Editing an antibody against Escherichia coli YdaQ

The starting design is an antibody Fv whose loops sit against helical, loop and strand residues of YdaQ, an uncharacterized Escherichia coli protein. All structures and binding effects described here are computed, and none has been measured.

Target sequence: MAQVIFNEEWMVEYGLMLRTGLGARQIEAYRQNCWVEGFHFKRVSPLGKPDSKRGIIWYNYPKINQFIKDS

Starting design: VH: EVQLVQSGAEVKKPGESLKISCKGSGYTFVMFFIGWVRQMPGKGLEWMGMIYPHANILRYSPSFQGQVTISADKSITTAYLQWSSLKASDTAMYYCARFPSQFYSELEQPWGQGTLVTVSS VL: DIVMTQTPLSSPVTLGQPASISCRSSQSLVNSFDDITLSWLQQRPGQPPRLLIYKASNRFSGVPDRFSGSGAGTDFTLKISRVEAEDVGVYYCMQGLNQRITFGGGTKVEIK

H: and L: mark the antibody's heavy and light chains, and target residues have no prefix. Numbering is sequential along each chain.

In CDR-H3, H:S101 and H:Q102 hydrogen-bond to the target backbone between R31 and W35. In CDR-H1, H:M31 rests against C34, F67 and S71, and H:F33 meets V36. From CDR-H2, H:Y52 bonds to the C34 backbone, while H:A55 and H:I57 cover F39. On the light chain, L:F33 lies against R31, F41, R43 and I57. Each round edits the baseline, the best design so far.

1. Q: What does H:F32T do in CDR-H1?

A: Predicted affinity is about the same, so the baseline stays. The phenylalanine rests against N33 and C34, whereas the smaller threonine only grazes N33. New contacts from H:Q102 to E37 and F41 may offset the loss.

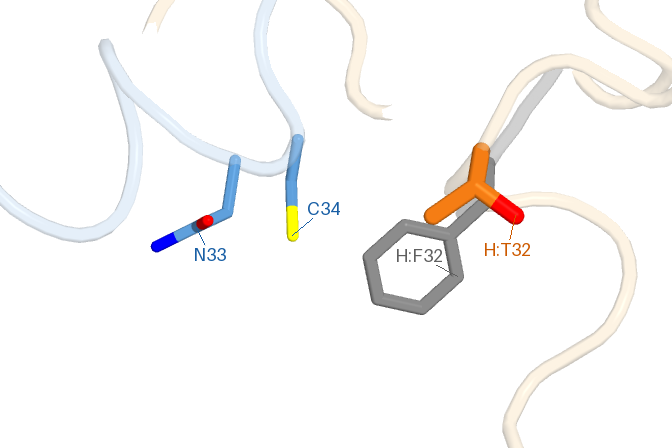
H:F32T beside N33 and C34, with the old side chain gray, the new one orange and target residues blue. In every panel, a dashed line is a polar contact in that particular model; the text goes by what most predictions agree on, which may be fewer bonds.

2. Q: How does H:H54F + H:A55V + H:S101V + H:S105Y fare, across CDR-H2 and CDR-H3?

A: It comes out far behind in the prediction and is dropped. In the baseline, H:H54, H:S101 and H:S105 all hydrogen-bond to the target, and H:A55 meets F39. Every replacement is bulkier and more hydrophobic, which may spoil the fit, but the complex cannot be modelled reliably and no single edit can be blamed.

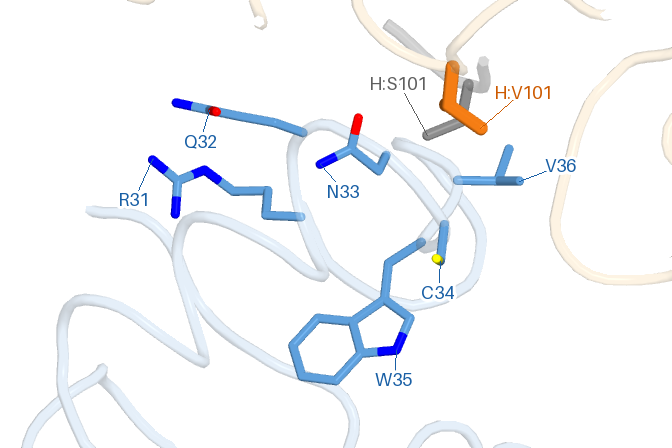
H:S101V, one edit of this round, with target residues R31 through V36.

3. Q: What follows from H:L107N in CDR-H3?

A: The prediction is level, and the edit is not kept. Leucine only brushes N33, while asparagine's amide hydrogen-bonds to it. That bond may do little more than replace bonds to water.

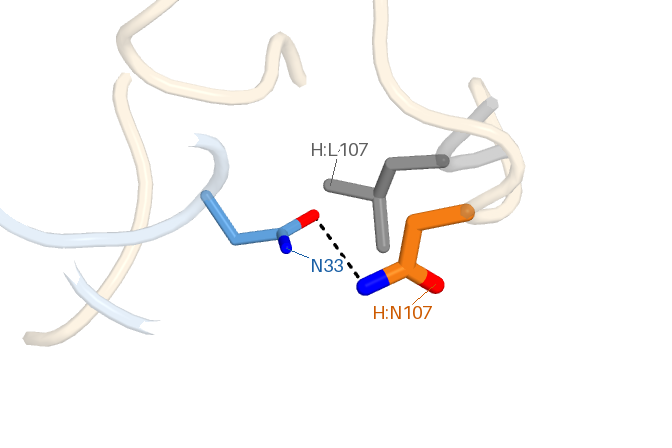
H:L107N next to N33.

4. Q: What happens with H:S101V alone?

A: Predicted affinity hardly moves, and serine stays. Valine lacks the hydroxyl that bonds to the backbone of R31, C34 and W35, but it keeps the main-chain bond to N33 and nestles against N33 through V36. Packing seems to substitute for hydrogen bonding, and this edit alone does not account for round 2.

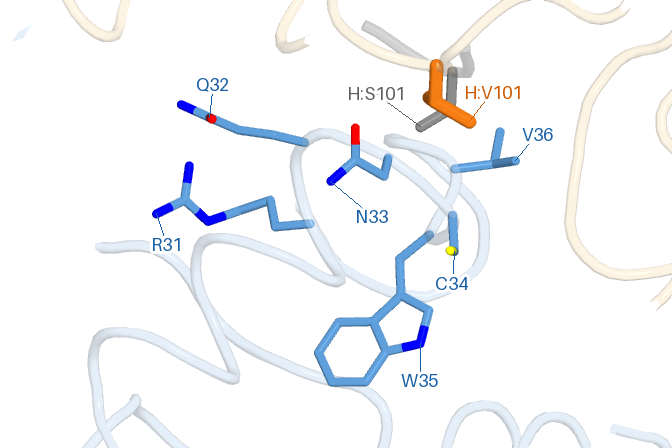
H:S101V among target residues R31 through V36.

5. Q: And H:S101Y at the same position?

A: This is a poorer predicted binder and is set aside. No dependable placement emerges, so its contacts are unknown. Since valine is tolerated, the likelier problem is the size of tyrosine's ring so near the target backbone.

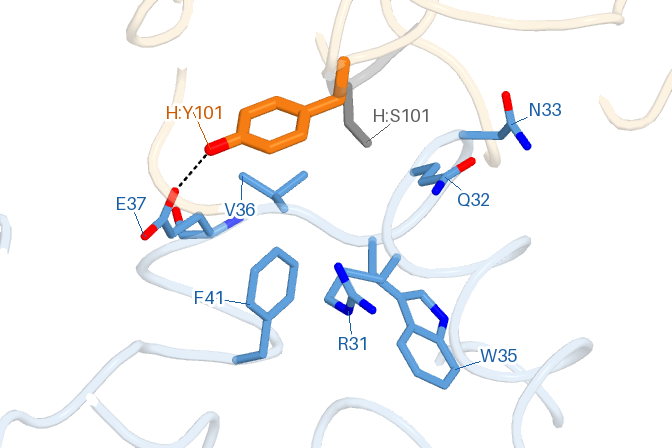
H:S101Y with R31, Q32, N33, W35, V36, E37 and F41.

6. Q: What does H:M31F change in CDR-H1?

A: It comes out ahead in the prediction and becomes the baseline. Phenylalanine keeps methionine's contacts with C34, F67 and S71 and also reaches D70, although H:H54 loses its packing against F67. A broad, rigid ring may cover this patch better than a flexible chain.

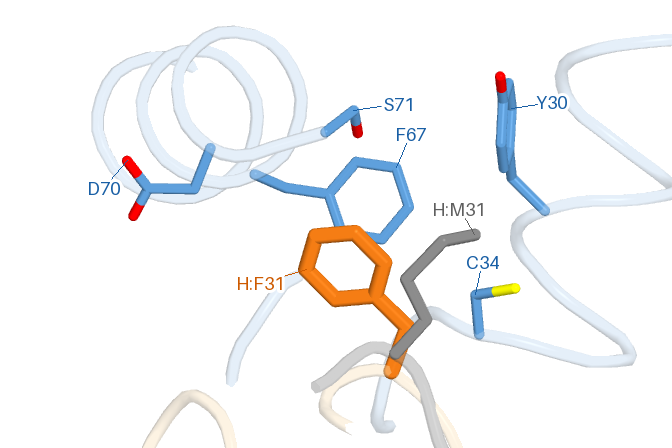
H:M31F with Y30, C34, F67, D70 and S71.

7. Q: How does H:F33M fare in the same loop?

A: Predicted affinity is lower, so phenylalanine stays. The ring sits against V36, which methionine scarcely reaches. Contacts also shift elsewhere, but the result suggests that this nonpolar target side chain favors a broad partner.

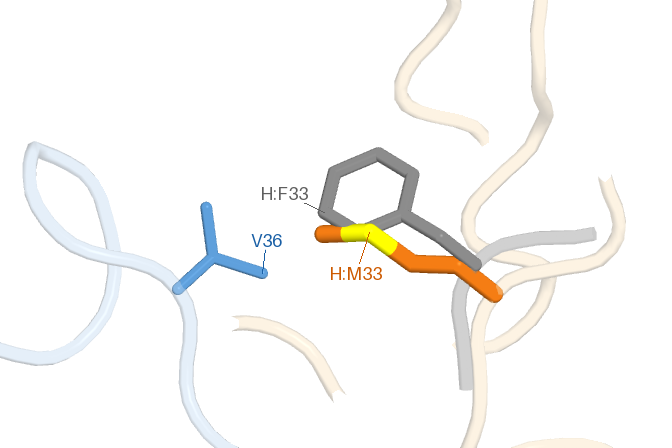
H:F33M beside V36.

8. Q: What comes of H:P100H + H:L107N + L:V30R + L:N31Y, in CDR-H3 and CDR-L1?

A: The set falls behind in the prediction and is discarded. H:H100 retains proline's contact with N33, H:N107 loses leucine's, and L:Y31 gains a hydrogen bond to E37. L:R30 brings a positive charge near K53, and the antibody shifts, with H:F31 leaving D70 and S71. Repulsion or the loss of proline's rigidity could contribute, but neither is tested alone.

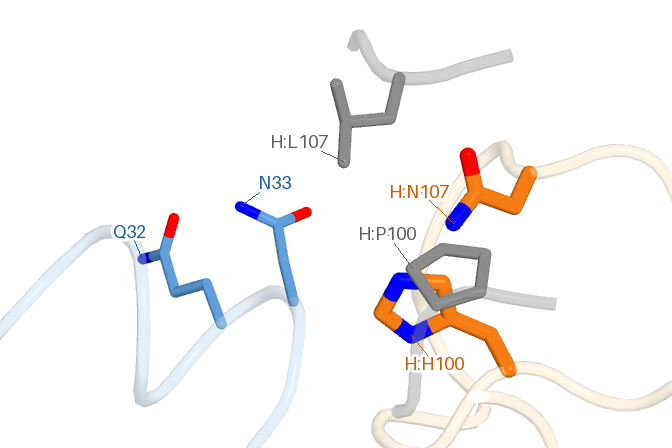
H:P100H + H:L107N with Q32 and N33.

9. Q: What about H:V30I + H:F31R + H:Q102M + L:N31D, across CDR-H1, CDR-H3 and CDR-L1?

A: The result is a poorer predicted binder, and the baseline holds. H:R31 still meets C34 and F67 and bonds to the backbone of F67, D70 and S71. H:M102 preserves the Q32 contacts, while H:I30 and L:D31 just skim D70 and K53, respectively. Partly burying arginine's charge may cost more than its bonds return, though the other edits cloud that reading.

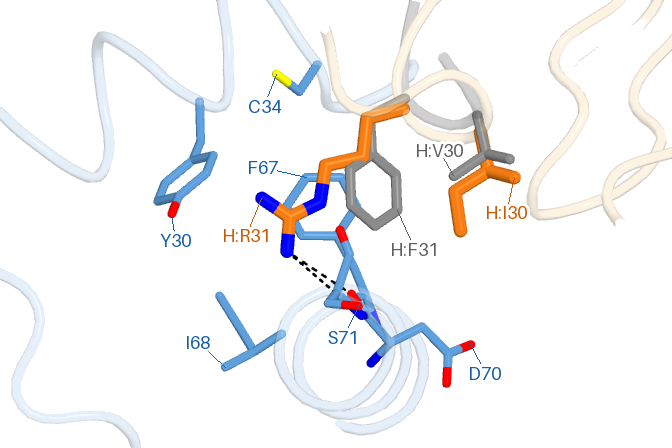
H:F31R + H:V30I with Y30, C34, F67, I68, D70 and S71.

10. Q: What about H:V30I + H:F33W + H:E106K + L:D34G, in those same loops?

A: Predicted affinity is higher, and all four edits enter the baseline. H:W33 offers V36 a larger ring, and H:I30 grazes D70. Heavy position 106 has no lasting contact before or after, and L:G34 gives up a faint touch on K53. Better coverage of V36 would agree with round 7, but the credit belongs to the set.

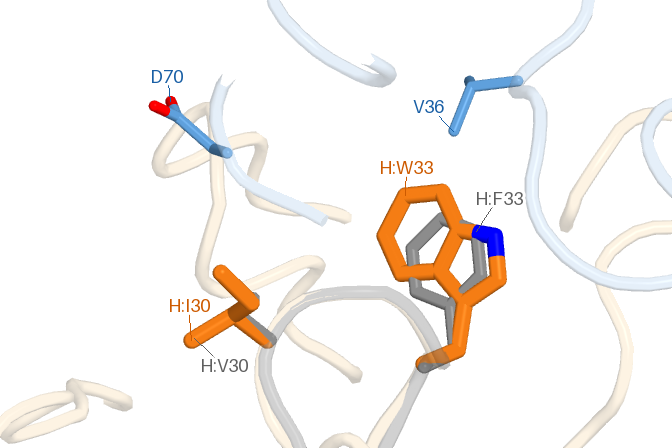
H:F33W + H:V30I with V36 and D70.

11. Q: What does L:T37V do in CDR-L1?

A: The designs are about even in the prediction, so threonine remains. The edit exchanges a hydroxyl for a methyl group, and neither residue steadily engages the target, which probably explains the tie.

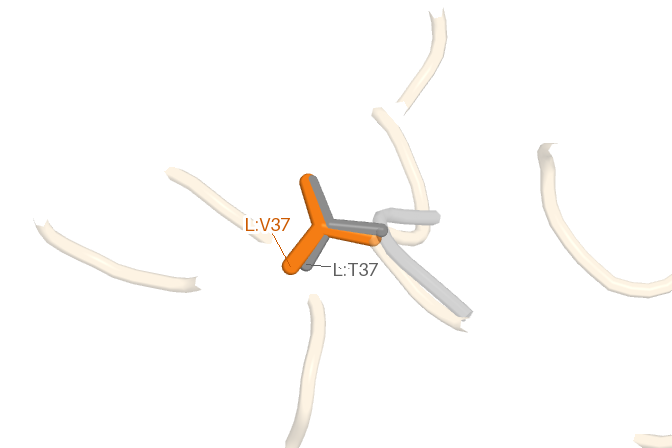
L:T37V, with no target residue near enough to draw.

12. Q: How does H:Y52K fare in CDR-H2?

A: Predicted affinity is far lower, and the edit is rejected. Lysine still bonds to the C34 backbone and touches V36, but loses tyrosine's packing against C34 and H40. Nearby CDR-H1 contacts also rearrange. The aromatic surface appears to supply something that the hydrogen bond cannot.

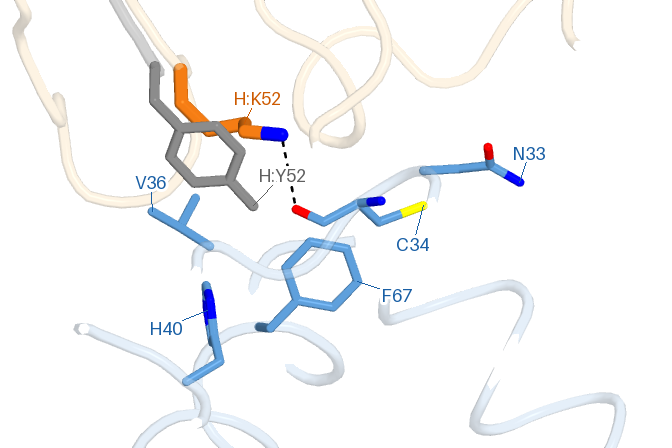
H:Y52K with N33, C34, V36, H40 and F67.

13. Q: What follows from H:A55M, also in CDR-H2?

A: It is probably a poorer predicted binder and is not carried forward. Methionine keeps alanine's contact with F39 and extends to Q66. The contacts do not explain the apparent decline.

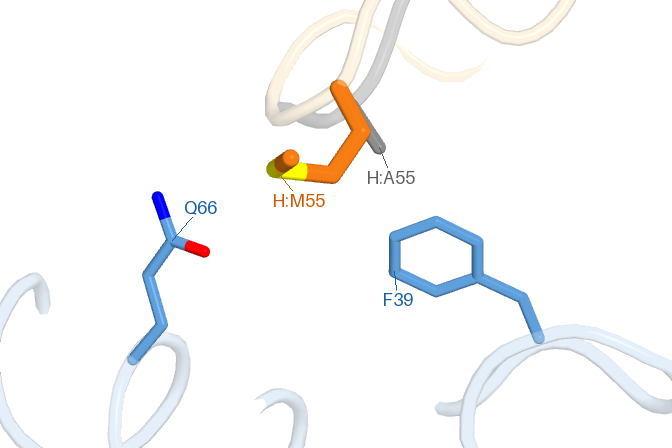
H:A55M beside F39 and Q66.

14. Q: What happens when H:F31M restores the starting residue?

A: Predicted affinity is essentially unchanged, and phenylalanine stays. Methionine holds C34, F67 and S71 but loses D70, while H:I30 settles against D70 and H:T28 against S71. These neighbors may compensate, so the ring's advantage in round 6 seems to depend on its surroundings.

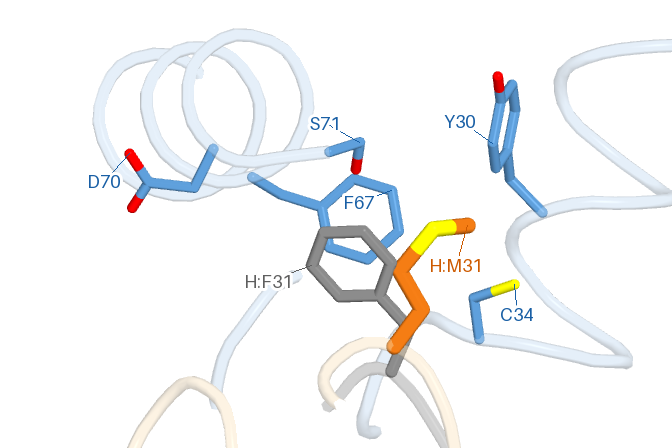
H:F31M with Y30, C34, F67, D70 and S71.

15. Q: What does H:Q102G do in CDR-H3?

A: It gives a better predicted binder and becomes the baseline. Glycine gives up glutamine's packing against Q32 but keeps the main-chain bond. Next door, H:S101 gains bonds to the R31 and C34 backbone and rests against C34, while H:Y52 loses its packing there. Glycine's flexibility may let the loop seat more closely.

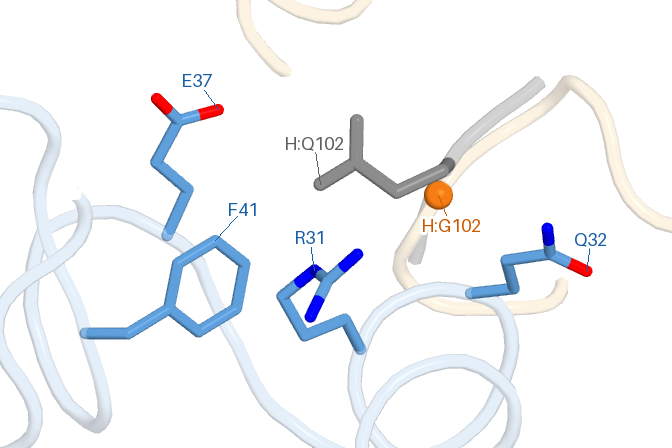
H:Q102G with R31, Q32, E37 and F41.

The best design overall carries H:V30I + H:M31F + H:F33W + H:Q102G + H:E106K + L:D34G. It comes out far ahead of the start in the prediction, with moderate confidence in its modelled interface.

Final design: VH: EVQLVQSGAEVKKPGESLKISCKGSGYTFIFFWIGWVRQMPGKGLEWMGMIYPHANILRYSPSFQGQVTISADKSITTAYLQWSSLKASDTAMYYCARFPSGFYSKLEQPWGQGTLVTVSS VL: DIVMTQTPLSSPVTLGQPASISCRSSQSLVNSFGDITLSWLQQRPGQPPRLLIYKASNRFSGVPDRFSGSGAGTDFTLKISRVEAEDVGVYYCMQGLNQRITFGGGTKVEIK

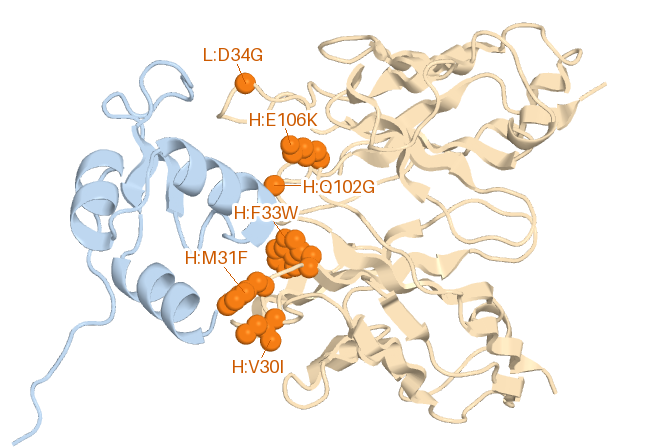
The whole final complex, with the target pale blue, the binder pale orange and side chains that differ from the start as orange spheres.

The predictions favor a binder that follows the target backbone from R31 to W35 with compact CDR-H3 residues: serine at H:101, where valine is also tolerated, and glycine at H:102. Around them, they favor aromatic surfaces, with H:Y52 against V36 and H40, and tryptophan or phenylalanine at H:33 against V36. H:31 suits a large hydrophobic residue facing F67, with phenylalanine matching or beating methionine. L:F33 maintains the contact around F41, though no edit tests it.

The predictions argue against replacing the rings at H:33 or H:52 with flexible chains, placing a bulky ring at H:101 and, probably, lengthening H:A55. Arginine at H:31 or near K53 is suspect, but only on the evidence of combined edits.